Tuning an antibody against a HIT family protein

The surface this antibody covers is a patchwork of loops, a helix and a little strand, where glutamates and aspartates mix with glutamines, arginines and a few hydrophobic side chains. It belongs to a HIT family protein from Planctomycetaceae.

Target sequence: MNLHPQLQADCHHLGQYEICTVLLHKNKSVPWFILVPETECIDLLDIQEQIRTVVLRECELISNYLKQVQKTPKVNFASLGNVVPQLHIHVIGRHVKDACWPAPVWGNLREVLEYEPEEVESIQQKLIQDYDLRPLRP

The binder is an antibody Fv, made of paired heavy-chain and light-chain variable domains.

Starting design: VH: QVQLVESGGVVVQPGGSLRLSCAASGFTFDDYLMHWVRQAPGKGLEWVSLITKFGKTSHYSDSVKGRFTISRDNSKNSLYLQMNSLRTEDTALYYCAKEYSIIVDFLYLGAWGQGTLVTVSS VL: QSVLTQPPSASGTPGQRVTISCSGSSAILGKSPVNWYQHLPGTAPKLLIYSNNKRPSGVPDRFSGSKSGTSASLAISGLQSEDEADYYCAANGKTDAIVFGGGTKLTVL

Predicted starting complex, target first:
């Protein structure tokens, strides 16, 4: 699957589930995951129902990671796609002391904080170990 | 040249159990959803079940829910159907089928095996 | 409930054009593309048309499909004796992932 250039530019590639490629937004200010289903649909609600259920279950794995490991008690779940038309689903860990609470992250993160490579690898390995993620295939 | 070879179809009594197998070759097995479809004698095609690429999710027709279990072993390129509490209406030729595309916006059965016959009778 | 309706039989002579219809509810055909399968007795079924009107590699272009609203059609031009088979339309359903029509037995006279 070919990722849109903007998603490639904005994200670290972590691995894949059965349908979705899992990305981590490069701005460390909030734990911001993006799932990209292998689809030509531009809207999640247009995907065939049995496959849409799988996509939602894969989003839930990331939500569980965010709540259980990152300790973010709230998750934002969104699909916009007005700028990047390739379907991608945001799963974002939130809490009352985060960088922009209660605002959505779009347009409200004033700092760009970067992950160290070791931090990205640590996140990836935890997801593989305990949340069913598989490494990307060439 | 995709090949799917079903096996395990035999005569069984009502209430019995049976496990069907499907050996796959000629494609990267764990890239594709897999299905079972059946055809009762003198009847049309009926979708039975599907399983996702890594085996994490399965779906079933209402006619078999709770009695049949689909599974796969990607290390052996094999698909399975465990059939329990068999009924006479489960008598059919059972086909293994490969999803047409890696992209699964909609589901199409791209390649089929020759089928294995299950007969449920006393 | 969602049911795809096909005529039980169709016939034609070699070289003619034959059309097989498939109809269903808006709950199914309003949301799902139609696929067509060819089943020659004693052989594996074969995907003939997907996504309403697309042919897999290896399917001759004398097979064509169309869909309008809740109706779909398979057309076979230049009919040949080997086209004698059962033809099934199919779509994706809500409860059953794939729903098949009852099938049309095509006889080549």
């Amino acid at each position: 699957m070919n990722l849109h250039p903007q998603l490639q530019a904005d994200c670290h590639h972590l691995g894949q589930y059965e349908i979705c490629t899992v990305l981590l937004h490069k701005n460390k200010s909030v734990p911001w995951f993006i799932l990209v289903p292998e689809t030509e649909c531009i809207d999640l609600l247009d995907i065939q129902e049995q496959i849409r259920t799988v996509v939602l279950r894969e989003c839930e794995l990331i939500s569980n990671y965010l709540k259980q490991v990152q300790k973010t008690p709230k998750v934002n779940f969104a699909s916009l796609g007005n700028v990047v038309p390739q379907l991608h689903i945001h799963v974002i860990g939130r809490h009352v002391k985060d960088a922009c609470w209660p605002a959505p992250v779009w347009g409200n993160l004033r700092e760009v904080l970067e992950y160290e490579p070791e931090e990205v690898e640590s996140i990836q390995q935890k997801l593989i170990q305990d949340y069913d993620l598989r490494p990307l295939r060439p | 040249q995709v090949q799917l070879v079903e096996s395990g179809g035999v005569v069984v009594q009502p209430g019995g159990s049976l496990r069907l197998s499907c050996a796959a070759s000629g494609f990267t097995f764990d890239d594709y959803l897999m299905h079972w479809v059946r055809q009762a004698p003198g009847k049309g095609l009926e979708w039975v079940s599907l399983i996702t690429k890594f085996g994490k999710t399965s779906h079933y027709s209402d006619s078999v829910k709770g009695r049949f279990t689909i599974s796969r072993d990607n290390s052996k390129n094999s698909l399975y159907l465990q059939m329990n509490s068999l009924r006479t209406e489960d008598t059919a030729l059972y086909y293994c089928a490969k999803e047409y595309s890696i992209i699964v916006d909609f589901l199409y059965l791209g390649a089929w095996g020759q089928g294995t016959l299950v007969t449920v009778s006393s | 409930q969602s049911v795809l309706t096909q005529p039980p039989s169709a016939s034609g002579t070699p070289g003619q054009r034959v059309t097989i219809s498939c109809s269903g509810s808006s709950a199914i055909l309003g949301k799902s593309p139609v696929n067509w399968y060819q089943h020659l007795p004693g052989t594996a079924p074969k995907l003939l048309i997907y996504s309403n009107n697309k042919r897999p590699s290896g399917v001759p272009d004398r097979f064509s499909g169309s869909k309008s609203g809740t109706s779909a059609s398979l057309a076979i031009s230049g009919l040949q004796s080997e086209d004698e088979a059962d033809y099934y339309c199919a779509a994706n359903g809500k409860t059953d992932a794939i729903v098949f029509g009852g099938g049309t037995k095509l006889t080549v006279l």

Residues are numbered sequentially along each chain, without an antibody numbering scheme. Each mutant is compared with the parent, meaning the best design so far. All structures and changes in binding are computed, and none has been checked by experiment.

What does heavy-chain L107P do in the CDR-H3 loop?

Prediction: Affinity is expected to stay about the same, so the parent is kept. Leucine rests against target Q48 and I51, while proline keeps only Q48. Heavy-chain L33 takes up the contact with I51 and heavy-chain V104 engages target I19 and Q48, but light-chain K94 lets go of target E49 and Q50. These gains and losses may cancel.

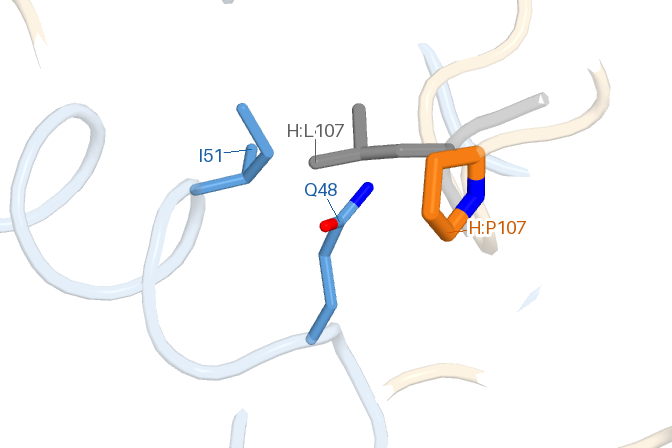
Heavy-chain L107P, with the old side chain in gray, the new one in orange and target Q48 and I51 in blue. These views use one predicted model apiece and draw its polar contacts as dashes; the text goes by what most predictions agree on, which may be fewer bonds.

How does heavy-chain F54Y, which adds a hydroxyl to a ring in CDR-H2, affect binding?

Prediction: The mutant ranks level with the parent and is set aside. Either ring lies against target E18 and R134, and the backbone hydrogen bond to E18 persists. Heavy-chain H59 gains a contact with target T53, but the hydroxyl itself finds no new partner.

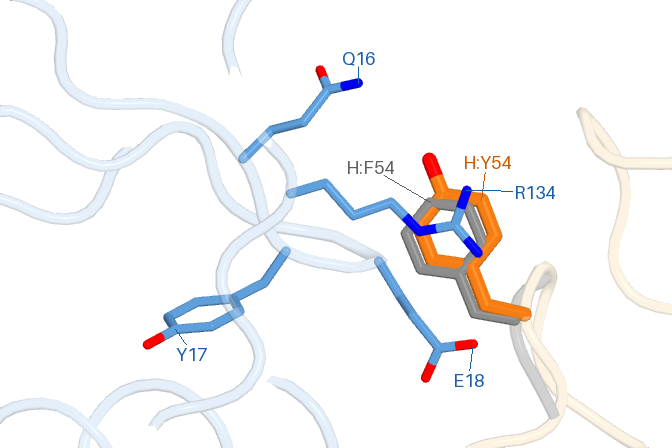
Heavy-chain F54Y beside target Q16, Y17, E18 and R134.

What comes of exchanging one positive residue for another in CDR-H2, with heavy-chain K56R?

Prediction: Binding is predicted to change little, and lysine stays. Arginine preserves the salt bridge to target D132 and the packing against E18. It loses the backbone hydrogen bonds to target E18 and R57 and brings its charge close to target R134, so the larger group seems to offer no net advantage.

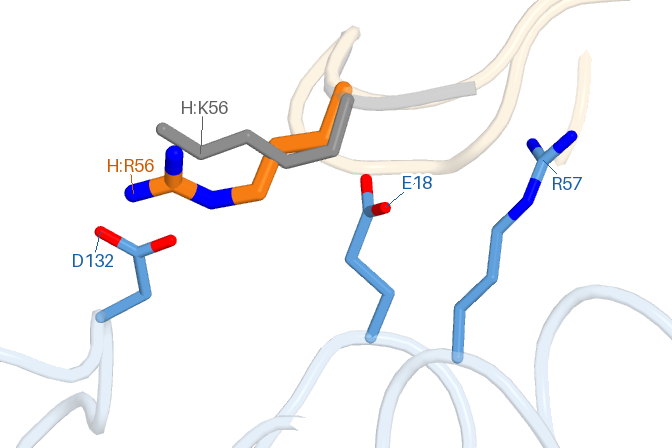
Heavy-chain K56R with target E18, R57 and D132.

What happens when heavy-chain G55A adds a methyl group to CDR-H2?

Prediction: The replacement is expected neither to help nor to hurt, and it is not kept. This position hydrogen bonds to target E18 through its backbone, which alanine does just as glycine does. Nearby, heavy-chain K53 loses its salt bridge to target E38 and settles against E18. There appears to be room for a methyl.

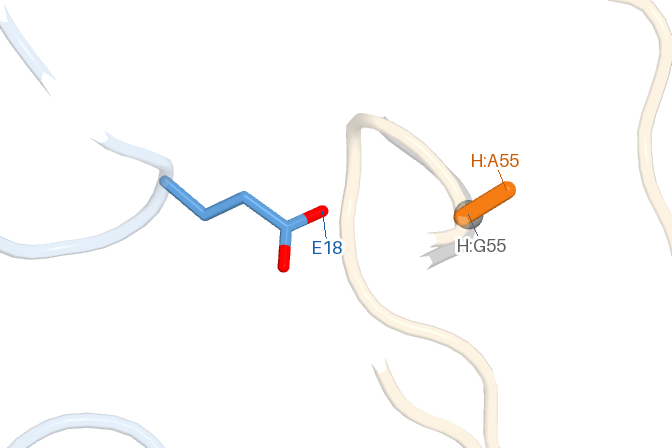
Heavy-chain G55A next to target E18.

How does heavy-chain F106Y fare in CDR-H3?

Prediction: It is predicted to bind about as well as the parent, which stays in place. Phenylalanine leans on target Q48, whereas tyrosine only grazes D46 and Q48. Since loosening this contact has little effect, it may contribute only modestly.

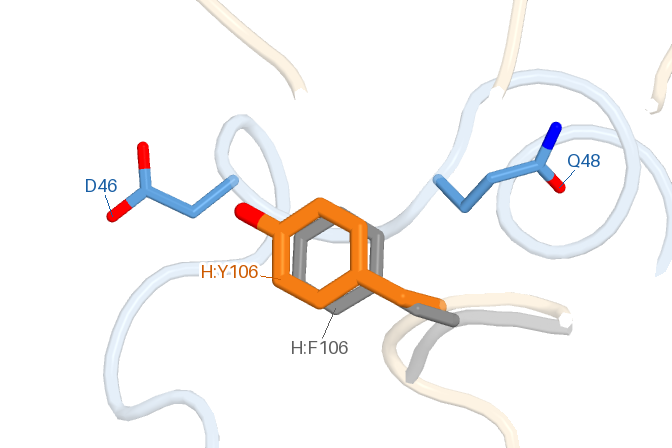
Heavy-chain F106Y near target D46 and Q48.

What is the effect of heavy-chain L33Y, which puts an aromatic ring in CDR-H1?

Prediction: This is expected to reduce affinity sharply, so leucine is retained. In the parent, leucine just brushes target I51. The mutant cannot be placed reliably on the target, leaving its contacts unknown. One possibility is that the rigid ring needs more space than the interface allows, even though leucine makes so little contact.

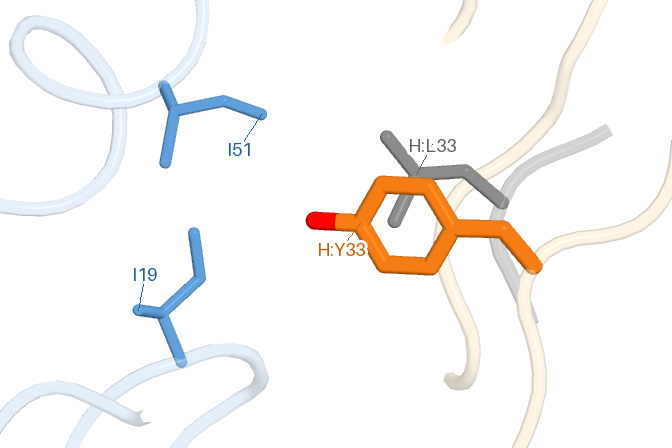
Heavy-chain L33Y with target I19 and I51.

What follows from heavy-chain T52N, a swap between polar residues in CDR-H2?

Prediction: The mutant ranks far lower and is dropped. Threonine hydrogen bonds to target E18, the glutamate also held by the backbone of heavy-chain residues 53 to 56. No dependable model of the complex emerges with asparagine. Its amide can donate hydrogen bonds too, but its different reach and shape may disturb this close arrangement.

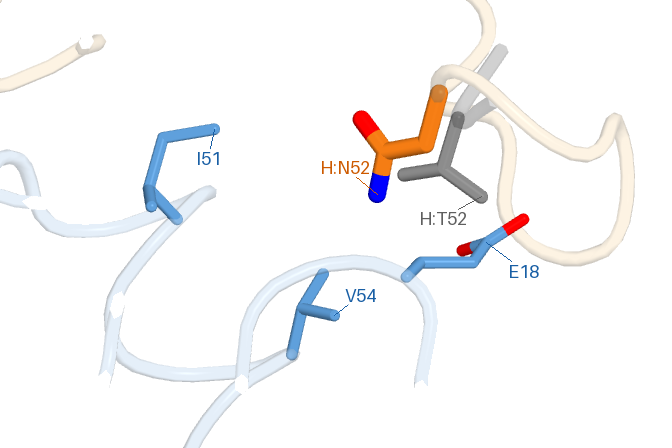
Heavy-chain T52N with target E18, I51 and V54.

How does the design respond to light-chain T95A in CDR-L3?

Prediction: No real change in affinity is expected, and the parent stands. Threonine makes a backbone hydrogen bond to target Q50, while alanine is left in only faint contact with it. Heavy-chain D105 also gains packing against target E40. Neither the threonine side chain nor that hydrogen bond seems essential.

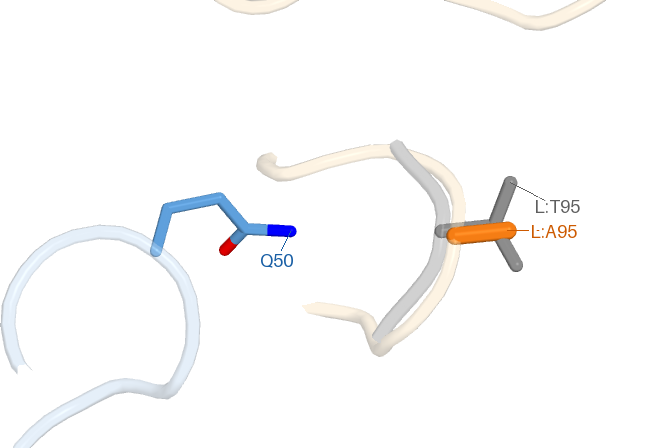
Light-chain T95A beside target Q50.

What if heavy-chain D105F trades an acid in CDR-H3 for a hydrophobic ring?

Prediction: The replacement is predicted to impair binding and is not carried forward. Aspartate hydrogen bonds to target T39 and the backbone of E40, though it sits near the negative charge of E40. Phenylalanine gives up those bonds and lies against target C41, D46 and I47, keeping the backbone link to Q48. A bulky nonpolar ring may be a poor neighbor for the polar groups of this target loop, despite the new packing.

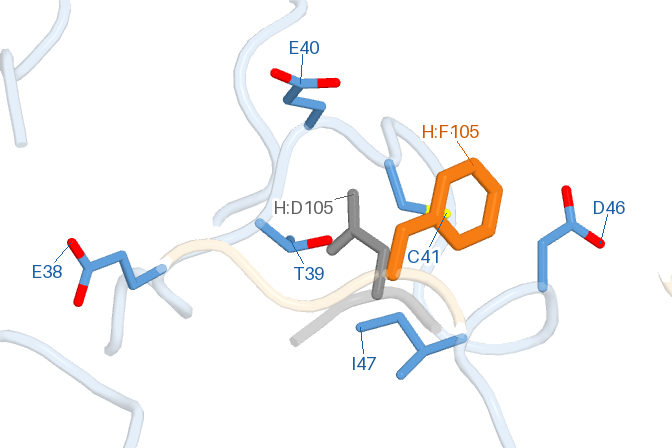
Heavy-chain D105F among target E38, T39, E40, C41, D46 and I47.

Where does light-chain A97S, which adds a hydroxyl in CDR-L3, leave the design?

Prediction: The mutant is predicted to bind worse, so alanine remains. Its methyl sits against target Q50, and serine replaces that contact with a hydrogen bond. Meanwhile heavy-chain L107 loses its packing against target Q48. A hydroxyl must shed water to enter an interface, and the new bond may not repay both that cost and the lost packing.

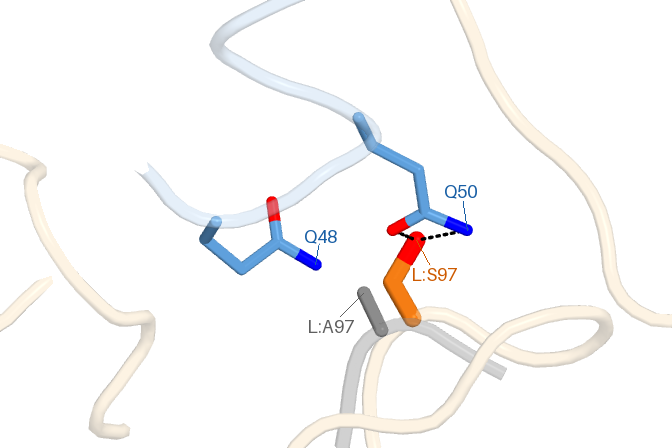
Light-chain A97S with target Q48 and Q50.

What does a negative charge do in CDR-H2, introduced by heavy-chain G55E?

Prediction: It is expected to hurt binding badly, and the parent keeps glycine. The glycine backbone hydrogen bonds to target E18, but the mutant's position on the target is too uncertain to describe. Because alanine is tolerated here, losing glycine is unlikely to be the whole problem. Repulsion from E18, the longer side chain, or both are more plausible causes.

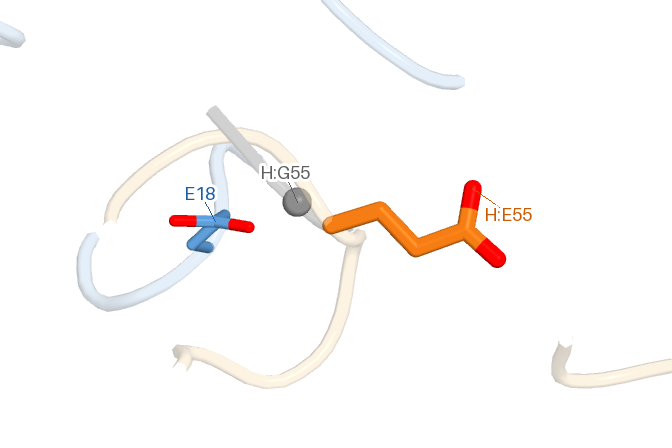
Heavy-chain G55E next to target E18.

How does heavy-chain D105Q, a neutral amide in place of the CDR-H3 acid, compare?

Prediction: It ranks alongside the parent and is not adopted. Glutamine rests against target E40 and C41 without the hydrogen bonds that aspartate makes to T39, E40 and Q48. It also removes the like charge near E40, which may compensate. Those bonds therefore look dispensable, suggesting that phenylalanine's trouble here also involves its bulk or nonpolar character.

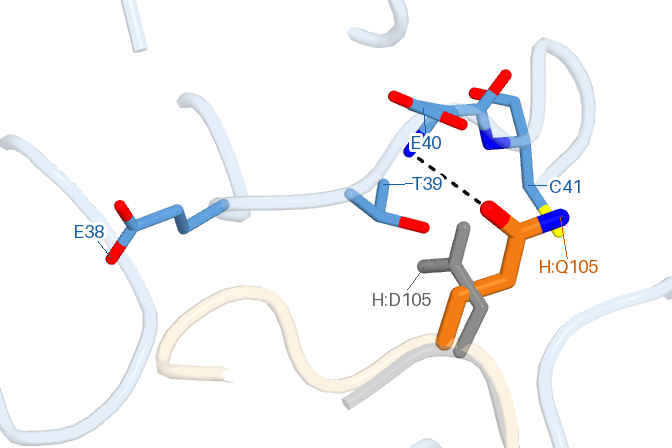
Heavy-chain D105Q with target E38, T39, E40 and C41.

What happens when heavy-chain F54W enlarges the ring in CDR-H2?

Prediction: This is expected to enhance affinity, and the mutant becomes the parent. Tryptophan keeps phenylalanine's contacts with target E18 and R134, including the backbone hydrogen bond to E18, and extends to Q16 and Y17. Heavy-chain D105 also gains packing against target E40. The broader ring probably helps by covering surface that neither phenylalanine nor tyrosine reaches.

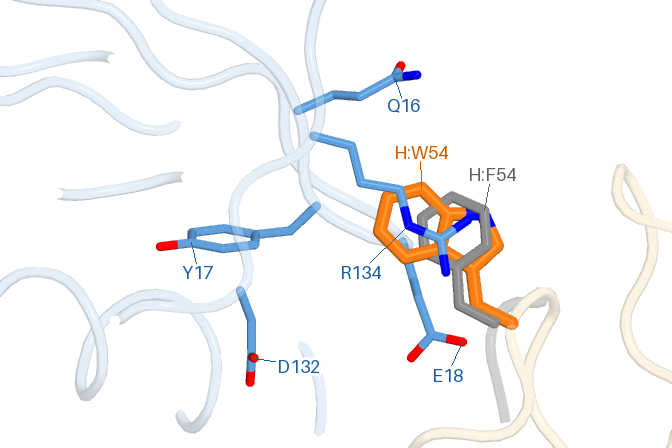
Heavy-chain F54W beside target Q16, Y17, E18, D132 and R134.

What comes of heavy-chain I103K, which places a positive charge in CDR-H3?

Prediction: The replacement is predicted to improve binding, and it joins F54W in the parent. Isoleucine lies against target E38 and T39, whereas lysine runs alongside E40 and forms a salt bridge with it. Heavy-chain I102 picks up a contact with target E38, while heavy-chain K53 loses its salt bridge there. A flexible, positive side chain seems to suit this acidic loop well enough to outweigh that loss.

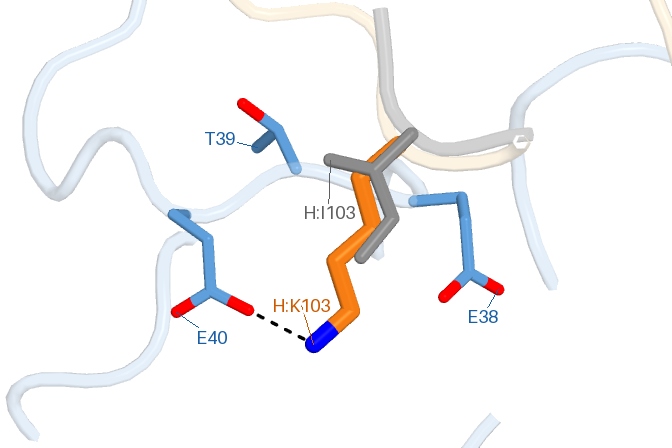
Heavy-chain I103K with target E38, T39 and E40.

How does heavy-chain H59Y, an exchange of rings in CDR-H2, turn out?

Prediction: The mutant is predicted to bind better and is carried forward. In the parent, histidine simply rests against target Q50. Tyrosine keeps that contact and adds a hydrogen bond to the Q50 backbone. Histidine makes such a bond in the starting design, so the longer tyrosine may help by reaching an existing partner more comfortably.

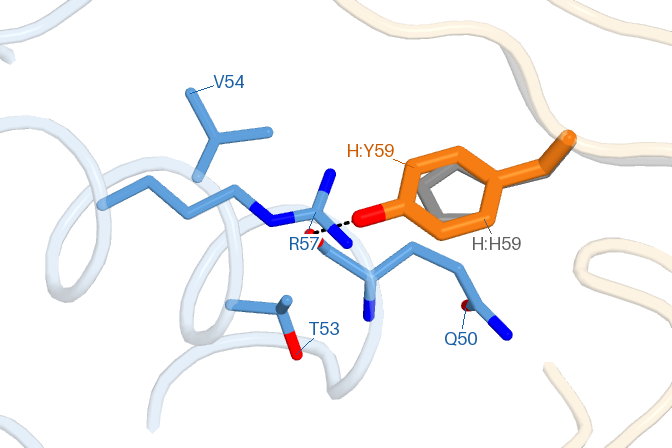
Heavy-chain H59Y with target Q50, T53, V54 and R57.

The best design overall is heavy-chain F54W+H59Y+I103K, with the light chain unchanged. It is predicted to bind far better than the starting design, and its interface is modelled with confidence.

Final design: VH: QVQLVESGGVVVQPGGSLRLSCAASGFTFDDYLMHWVRQAPGKGLEWVSLITKWGKTSYYSDSVKGRFTISRDNSKNSLYLQMNSLRTEDTALYYCAKEYSIKVDFLYLGAWGQGTLVTVSS VL: QSVLTQPPSASGTPGQRVTISCSGSSAILGKSPVNWYQHLPGTAPKLLIYSNNKRPSGVPDRFSGSKSGTSASLAISGLQSEDEADYYCAANGKTDAIVFGGGTKLTVL

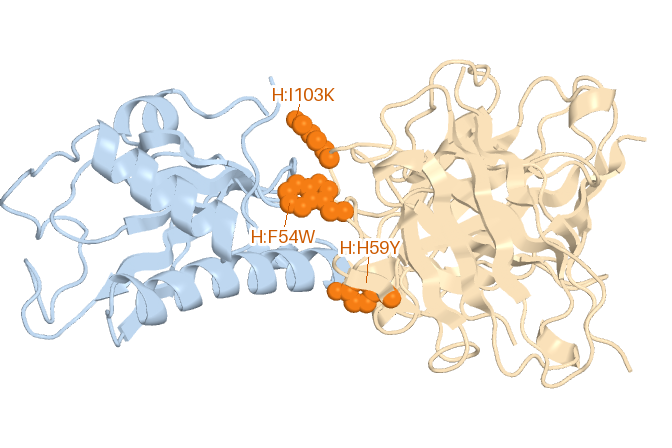
The whole final complex, with the target in pale blue, the binder in pale orange and the side chains of heavy-chain F54W+H59Y+I103K as orange spheres.

So what does this target want from a binder? The predictions favor a CDR-H2 loop that fits closely around target E18, using the side chain of heavy-chain T52 and the backbone of positions 53 to 55, with a small residue at 55. In the same loop they favor a broad tryptophan at 54, spanning target Q16, Y17, E18 and R134, and a tyrosine at 59 that reaches the backbone of target Q50. Salt bridges complete this side of the modelled interface, from heavy-chain K56 to target D132 and from heavy-chain D30 and D31 to target R137, although those aspartates are never varied.

Along the acidic target loop from E38 to C41, the predictions favor a positive side chain at heavy-chain 103 and a polar one at 105, either aspartate or glutamine. Against target Q48, Q50 and I51, the final design packs the nonpolar heavy-chain V104, F106 and L107 and light-chain A97, with some latitude at heavy-chain 106 and 107.

The replacements to avoid most are tyrosine at heavy-chain 33, asparagine at 52 and glutamate at 55, all predicted to be very costly. Phenylalanine at heavy-chain 105 and serine at light-chain 97 are also expected to reduce affinity, even though each makes new contacts with the target.